# Designing a nanobody against a Bacillota acyl-ACP thioesterase

Target, acyl-ACP thioesterase from Bacillota: MSIWYEEKFLVDYRAVDPFGFCRASALLGYLQEAAIHAAEQIGTGREELIEEYHAIWLLARMWYQLKEPIRRDDEITVRTWHRGGRGATMYRDYDIIRDGEVIGEGVSAWVLVDYETRMLKRLSLVSQFLNTDGGEMCKKIALQKLRMPEGLPEAEVRRMGYSEADINGHINNAKYADIACNAIQLERAGRGKFLASLQIGYLAETRPGDVLHLYAGERDGQYFVYGQDQSGQKHFDAVLTLQSRKSWPMGGSFTR

Starting nanobody, numbered sequentially along the chain: QVQLVESGGGLVQAGGSLRLSCAASGSISRIYISGWYRQAPGKERELVAAIFSKGSTQYADSVKGRFTISRDNAKNTVYLQMNSLKPEDTAVYYCNFWMRVREDKKPKPKNYWGKGTPVTVSS

Co-folded model of the target and the binder:
């Protein structure tokens, strides 16, 4: 028995970067909104979990890749499903669809925690809600924790502020993508490349007023970023990959 | 107690239409998912169409463009409009609700299944 959820998003003017490409933070926002609504529709939404189980979902890791950039005024469909409730981690899969074609995909990893204490809860508490999964659509991609290379130089020291925080009083998970893109100076990539893939691990909550030291570097064609507070606690890590646009038809190409 | 009343099945010629309905009654507190499954002889039960509490829909590939799921929230009723019917659509059709009822002190959602409605499409 296979069930999925779909939601459409218009990529508007505020969702694009200086090159006219959908920002990583915007795309992650669309994926997370679809995941939230999908969970609500099967009875594992925030209200139901708090009321019935004193629990919430926490996002632990997020990954996506794109075959093509997403542009302003594109309408994308996010199709999402979960892999079931076995083990300690609930995995959720995503297809990113434009004009009836899958142009990207993603995976997220979620854990169930106590609403007040944040102690880990067993997925068996909600296993009956997780029996209806993606079935044969379930992806085989293992979303493993990242390993950062040694010796990454400090790229930025950033004080977190009002604009990064959300209704939970902490830095919104999607905002870490902006922080990572800034740390690798993505604005210098030019129109000839786009952000083709991103993985973020969410390791500790960050509050307005916190200062993160950002370490970033390139190794073997990948960009690595992590943010660390003054106590040495890592708050997030990320791996980003750029892809050349010259793999597309050149006719009618946009000029700078 | 929850009761599911299915109607609308029967015999129809290929190219014809049927409308299935399923009304859920009882002390229902919240419906999360409602929909239709079918089972042909010797086959496993398969999803045909589902409608979620917020109105999004899902269809099996074999029925897309021909079948339409809808609901009436006031009547706790789900409908399946089946157009352009083919002999391959011949099956027993079951309505399904993923929902909570008020009979329990702390209700949790359960699957509720209809008894099944035979649909036969002749060539």
């Amino acid at each position: 028995m296979s069930i999925w959820y779909e939601e459409k998003f218009l990529v508007d003017y505020r969702a694009v970067d200086p090159f006219g490409f959908c920002r990583a933070s915007a795309l992650l926002g669309y994926l997370q909104e679809a995941a939230i609504h999908a969970a609500e529709q099967i009875g594992t939404g925030r209200e139901e979990l708090i009321e019935e189980y004193h629990a919430i979902w926490l996002l632990a890791r997020m990954w996506y890749q794109l075959k093509e950039p997403i542009r302003r005024d594109d309408e994308i469909t996010v199709r999402t499903w979960h892999r079931g409730g076995r083990g300690a981690t609930m995995y959720r899969d995503y297809d990113i669809i434009r004009d009836g074609e899958v142009i990207g995909e993603g995976v997220s990893a979620w854990v169930l925690v106590d609403y007040e204490t944040r102690m880990l809860k067993r997925l068996s508490l909600v296993s009956q809600f997780l029996n209806t999964d993606g079935g044969e659509m379930c992806k085989k991609i293992a979303l493993q924790k990242l390993r950062m290379p040694e010796g990454l130089p400090e790229a930025e020291v950033r004080r977190m502020g009002y604009s990064e925080a959300d209704i939970n009083g902490h830095i919104n998970n999607a905002k870490y993508a902006d922080i990572a893109c800034n740390a690798i100076q993505l604005e210098r990539a030019g129109r000839g490349k786009f952000l083709a893939s991103l993985q973020i691990g969410y390791l500790a909550e960050t509050r307005p007023g916190d200062v993160l030291h950002l370490y970033a570097g390139e190794r073997d064609g990948q960009y690595f970023v992590y943010g660390q507070d003054q106590s040495g606690q890592k708050h997030f890590d990320a791996v980003l990959t750029l892809q050349s646009r010259k793999s597309w038809p050149m006719g009618g190409s946009f000029t700078r | 107690q929850v009761q599911l009343v299915e109607s609308g099945g029967g015999l129809v010629q290929a190219g014809g239409s049927l409308r299935l309905s399923c009304a859920a009654s009882g002390s229902i507190s919240r419906i999360y998912i409602s929909g239709w499954y079918r089972q042909a002889p010797g086959k496993e039960r398969e999803l045909v169409a589902a409608i979620f509490s917020k109105g999004s829909t899902q269809y099996a590939d074999s029925v897309k463009g021909r079948f339409t799921i809808s609901r009436d929230n006031a009547k706790n009723t789900v409908y399946l409009q089946m157009n352009s019917l083919k002999p391959e659509d011949t099956a027993v059709y079951y309505c399904n609700f993923w929902m909570r009822v008020r009979e329990d002190k702390k209700p949790k959602p359960k699957n509720y299944w209809g008894k099944g409605t035979p649909v036969t499409v002749s060539s």

All structures and binding effects here are computed predictions, not measurements.

## CDR1 and CDR2

What does Y32V+F52Y do to the starting nanobody, whose uncertain placement gives neither Y32 in CDR1 nor F52 in CDR2 known contacts? Predicted binding is reduced. The placement stays uncertain, and the two effects cannot be separated.

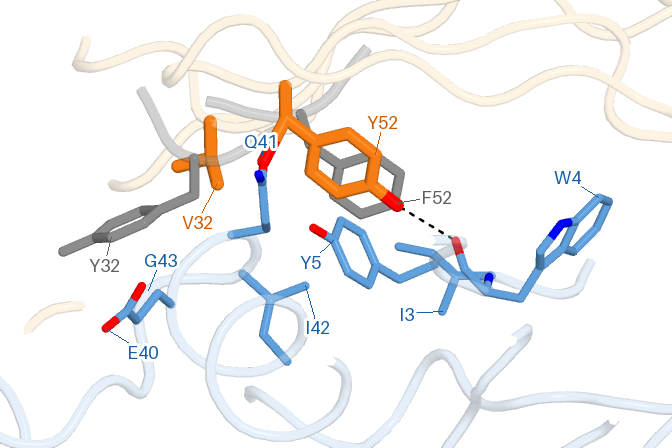
Y32V+F52Y near target Y5, Q41 and I42, with old side chains gray, new ones orange and target residues blue. Each close-up shows one of several predicted models, with close polar atoms joined by dashes; the discussion ignores those that don't recur across predictions.

How does Y32R fare, trading the binder's aromatic ring for a positive charge? It comes out behind in the prediction. With no reliable pose, contacts cannot explain why.

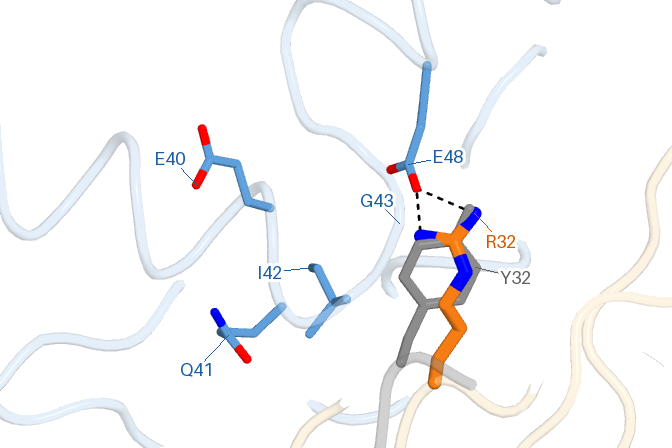
Y32R near target Q41, I42 and E48.

And F52L, which keeps this CDR2 position hydrophobic but removes the ring? Predicted affinity rises, making this the parent for the next design. A defined pose emerges with L52 against target Y5 and Q41, suggesting that the smaller side chain fits more easily.

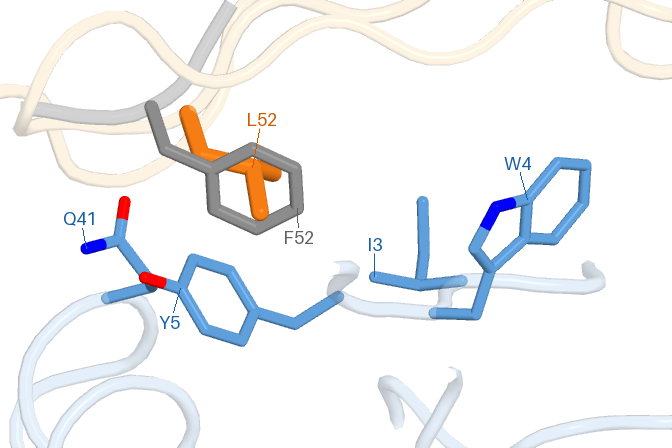
F52L near target Y5 and Q41.

Binder Q58 in CDR2 hydrogen-bonds to the backbone of target S2 and W4 and rests against I3 and W4. What follows from Q58N? The design is superior by the score and becomes the parent. N58 keeps only the W4 bond and packing, while binder L52 reaches target I3 and binder S53 bonds to the target's Q41 backbone. The shorter amide may let the loop settle better.

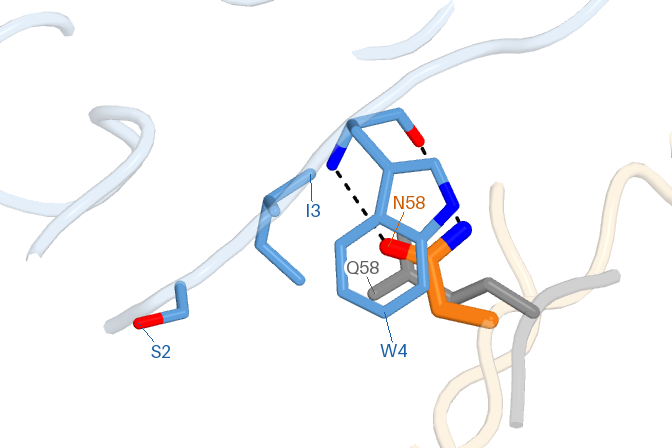
Q58N beside target S2, I3 and W4.

## CDR3 and the surface around target I42

In CDR3, P109 lies against target Q128 and K110 has no lasting partner. What comes of P109L+K110R? Predicted binding is improved, and both are carried forward. L109 meets target F129, while R110 only grazes Q128. Binder I33 and W98 gain contacts with target I42, although binder R30 and Y32 lose their bonds to target E48. Leucine against an aromatic ring is a plausible benefit, but neither replacement is tested alone.

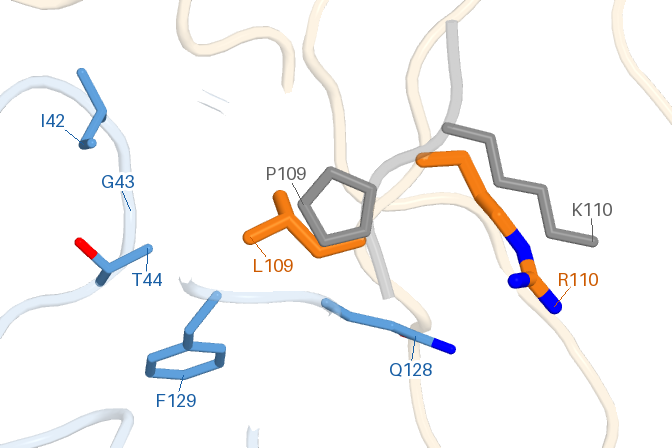
P109L+K110R near target Q128 and F129.

Binder Y32 now covers target I42 and G43. What is the effect of Y32S? Predicted affinity falls sharply. S32 merely brushes target Q41, and binder W98 loses its hold on I42. Serine is probably too small to cover this patch.

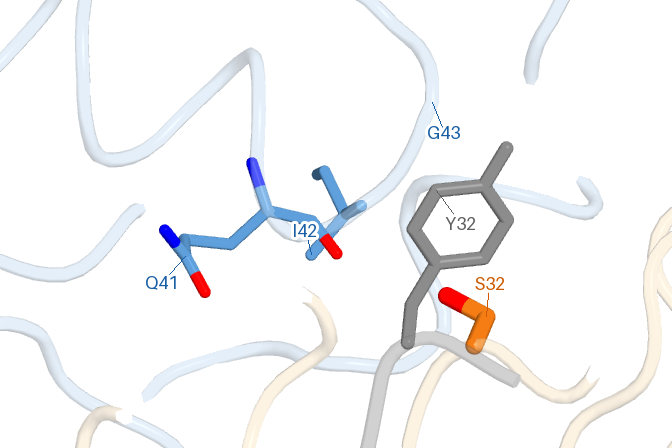
Y32S near target Q41, I42 and G43.

What happens with L109H, where the binder's leucine rests on target F129? The design comes out far behind in the prediction. H109 touches both Q128 and F129, but binder I33 leaves target I42. A polar ring may suit this spot less than leucine, even though the binder's R30 and Y32 bonds to target E48 return.

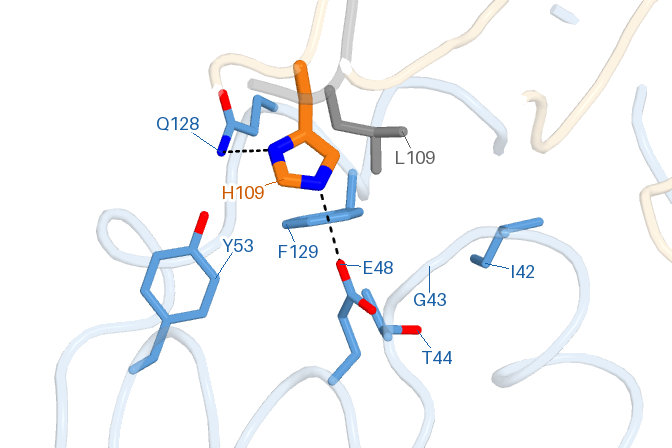
L109H near target I42, Q128 and F129.

## CDR2 along target W4 and Q41

Binder N58 lies against target W4 and bonds to its backbone. How does N58F compare? It is far inferior by the score. F58 contacts target I3 and W4 but cannot form that side-chain hydrogen bond, and binder L47, in the framework, moves from W4 to M1. In this parent, the added hydrophobic contact apparently fails to repay those losses.

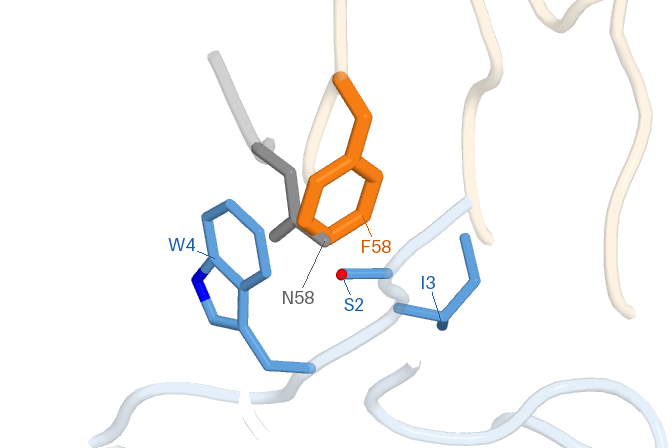
N58F beside target I3 and W4.

Binder K54 in CDR2 touches target Q41 and bonds to it through its own backbone. What does K54N change? Predicted binding is improved, giving a new parent. N54 keeps both interactions, and binder S53 adds a hydrogen bond to Q41 as L52 loses contact with it. A short, neutral amide may help arrange the loop around this glutamine.

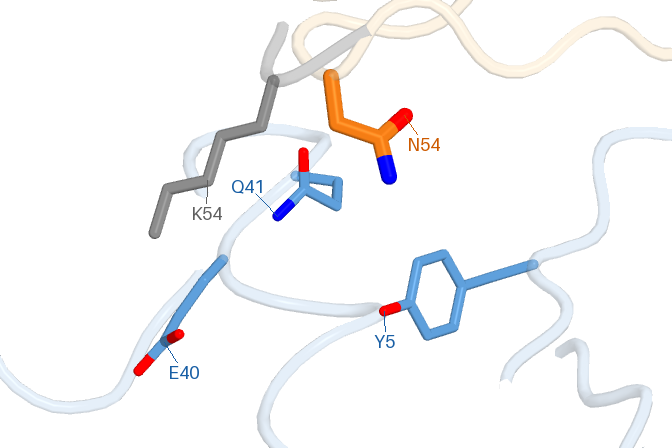
K54N near target E40 and Q41.

## The patch from target Q41 to E52

Binder Y32 sits on target I42 and G43. R100, in CDR3, bonds to the G43 backbone, touches E48 and forms a salt bridge with E52. What results from Y32T+R100W? Predicted affinity drops steeply. T32 still reaches I42 and G43, and W100 keeps the G43 bond and meets F129. However, the E52 salt bridge is gone, as is binder W98's bond to the target's I42 backbone. Losing either the ring or the charge could be responsible.

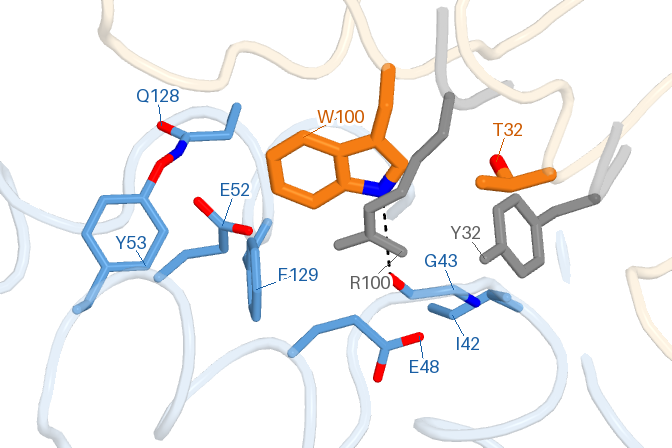
Y32T+R100W near target I42, G43, E52 and F129.

What about Y32F, which removes only the hydroxyl from the binder's ring on target I42 and G43? Predicted binding is greatly reduced. F32 retains those contacts and adds Q41, while binder S53 loses its bond to the Q41 backbone. The hydroxyl seems to matter, but it has no steady hydrogen bond in the parent, so the contacts leave the size of the loss unexplained.

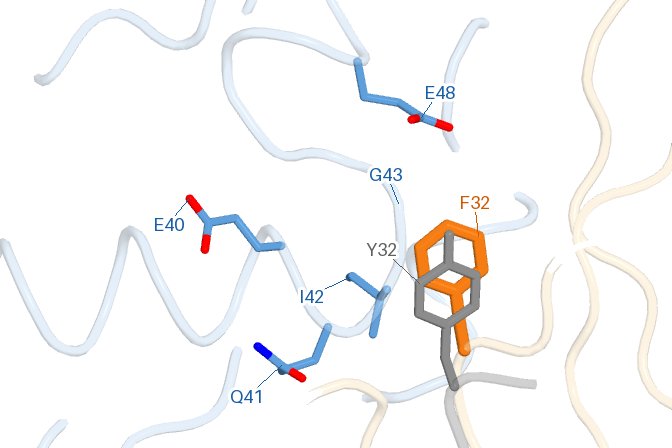
Y32F near target Q41, I42, G43 and E48.

Binder S53 hydrogen-bonds to target Q41, including its backbone. Where does S53L leave the design? Predicted binding is essentially unchanged, so the parent keeps serine. L53 and binder Y32 both settle against Q41, and this packing may offset the lost bonds.

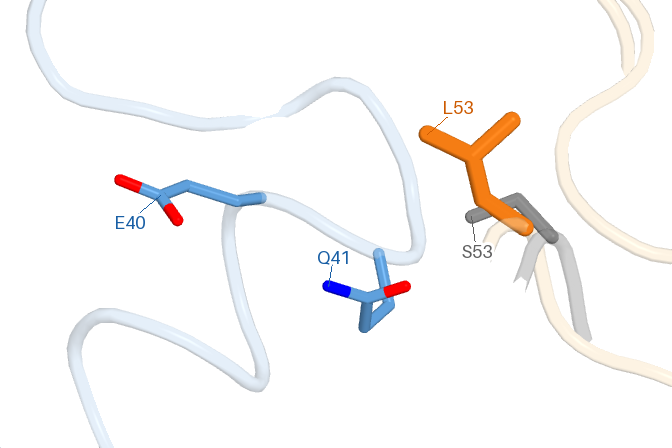
S53L beside target E40 and Q41.

How does Y32V fare on its own, replacing the binder's ring over target I42 and G43? It lands far behind the parent in the prediction. V32 makes only a glancing contact with Q41, and binder W98 separates from I42, as it does with serine here. A small hydrophobic group seems unable to stand in for tyrosine, despite new salt bridges from binder R30 and R100 to target E48.

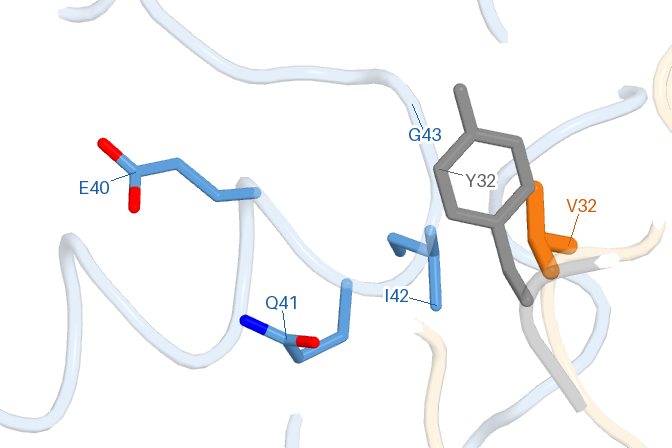
Y32V near target Q41, I42 and G43.

## The target's N-terminus and F129

Binder N58 still touches target W4 and bonds to its backbone. What does restoring glutamine with N58Q do? Predicted affinity falls. Q58 makes the same contacts, but binder L47 loses target W4. The longer amide may disturb neighboring packing, consistent with the earlier comparison of these residues.

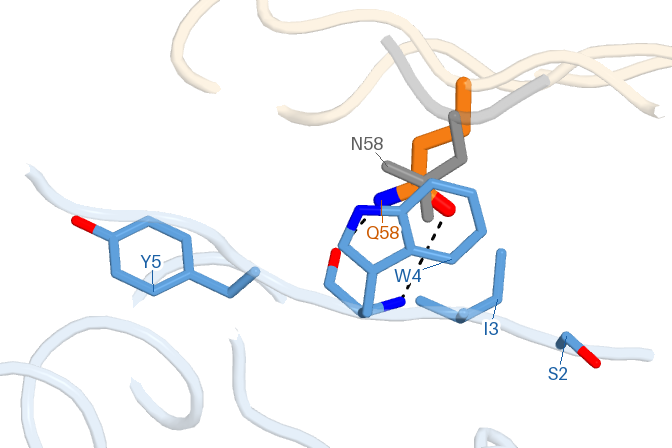
N58Q near target I3 and W4.

Binder S53 bonds to target Q41, and N58 to the backbone of target W4. W98, in CDR3, bonds to the target's I42 backbone and lies against I42, N131 and T132. What is the outcome of S53L+N58F+W98I? It comes out ahead in the prediction and is kept. The pose shifts, with L53 against target Q41, F58 against I3 and W4, and I98 against F129. Binder Y32 gains packing and a hydrogen bond with target E48.

Alone, S53L is neutral and N58F strongly unfavorable in the prediction. Removing the bulky tryptophan may allow a pose that suits them, but W98I is never tested separately, so the gain belongs to the combination.

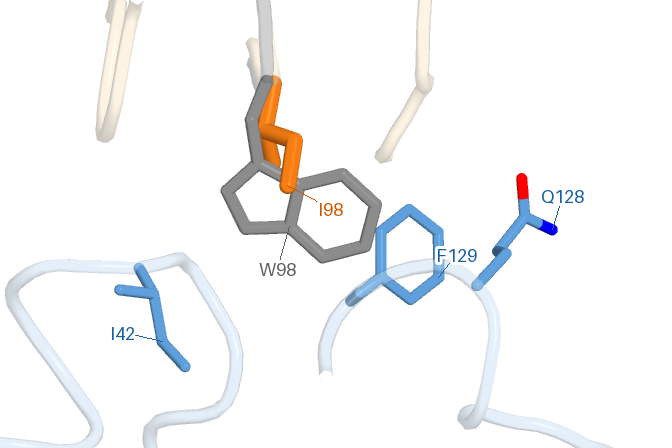
W98I near target I42, Q128 and F129, with the old binder laid onto the new pose.

## What the target favors

That design is the best overall, with a confidently modelled interface and predicted binding far above the start. It carries F52L+S53L+K54N+Q58F+W98I+P109L+K110R.

Final nanobody: QVQLVESGGGLVQAGGSLRLSCAASGSISRIYISGWYRQAPGKERELVAAILLNGSTFYADSVKGRFTISRDNAKNTVYLQMNSLKPEDTAVYYCNFIMRVREDKKPKLRNYWGKGTPVTVSS

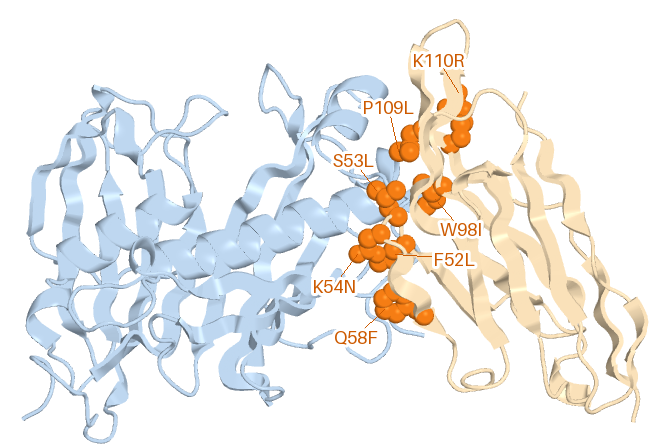
The final complex, with the target pale blue, the binder pale orange and side chains that differ from the start as orange spheres.

The predictions favor tyrosine at binder position 32, spanning target Q41, I42, G43 and E48, with I33 beside it on target I42 and T132. Around target Q41, they favor leucine at binder 52 and asparagine at 54, while 53 accepts serine or leucine. Target F129 suits aliphatic partners, here binder I98 and L109. The nearby acidic surface meets binder R100, which forms a salt bridge with target E51, and the backbones of binder K108 and L109, which bond to target E52.

Binder position 58, facing target W4, depends on context: asparagine is preferred in the earlier pose, and phenylalanine succeeds only alongside L53 and I98. The predictions argue against replacing binder Y32, even with phenylalanine, and against histidine at 109. They also caution against trading packing around target I42 for salt bridges to E48, which appear in several of the designs with the steepest predicted losses.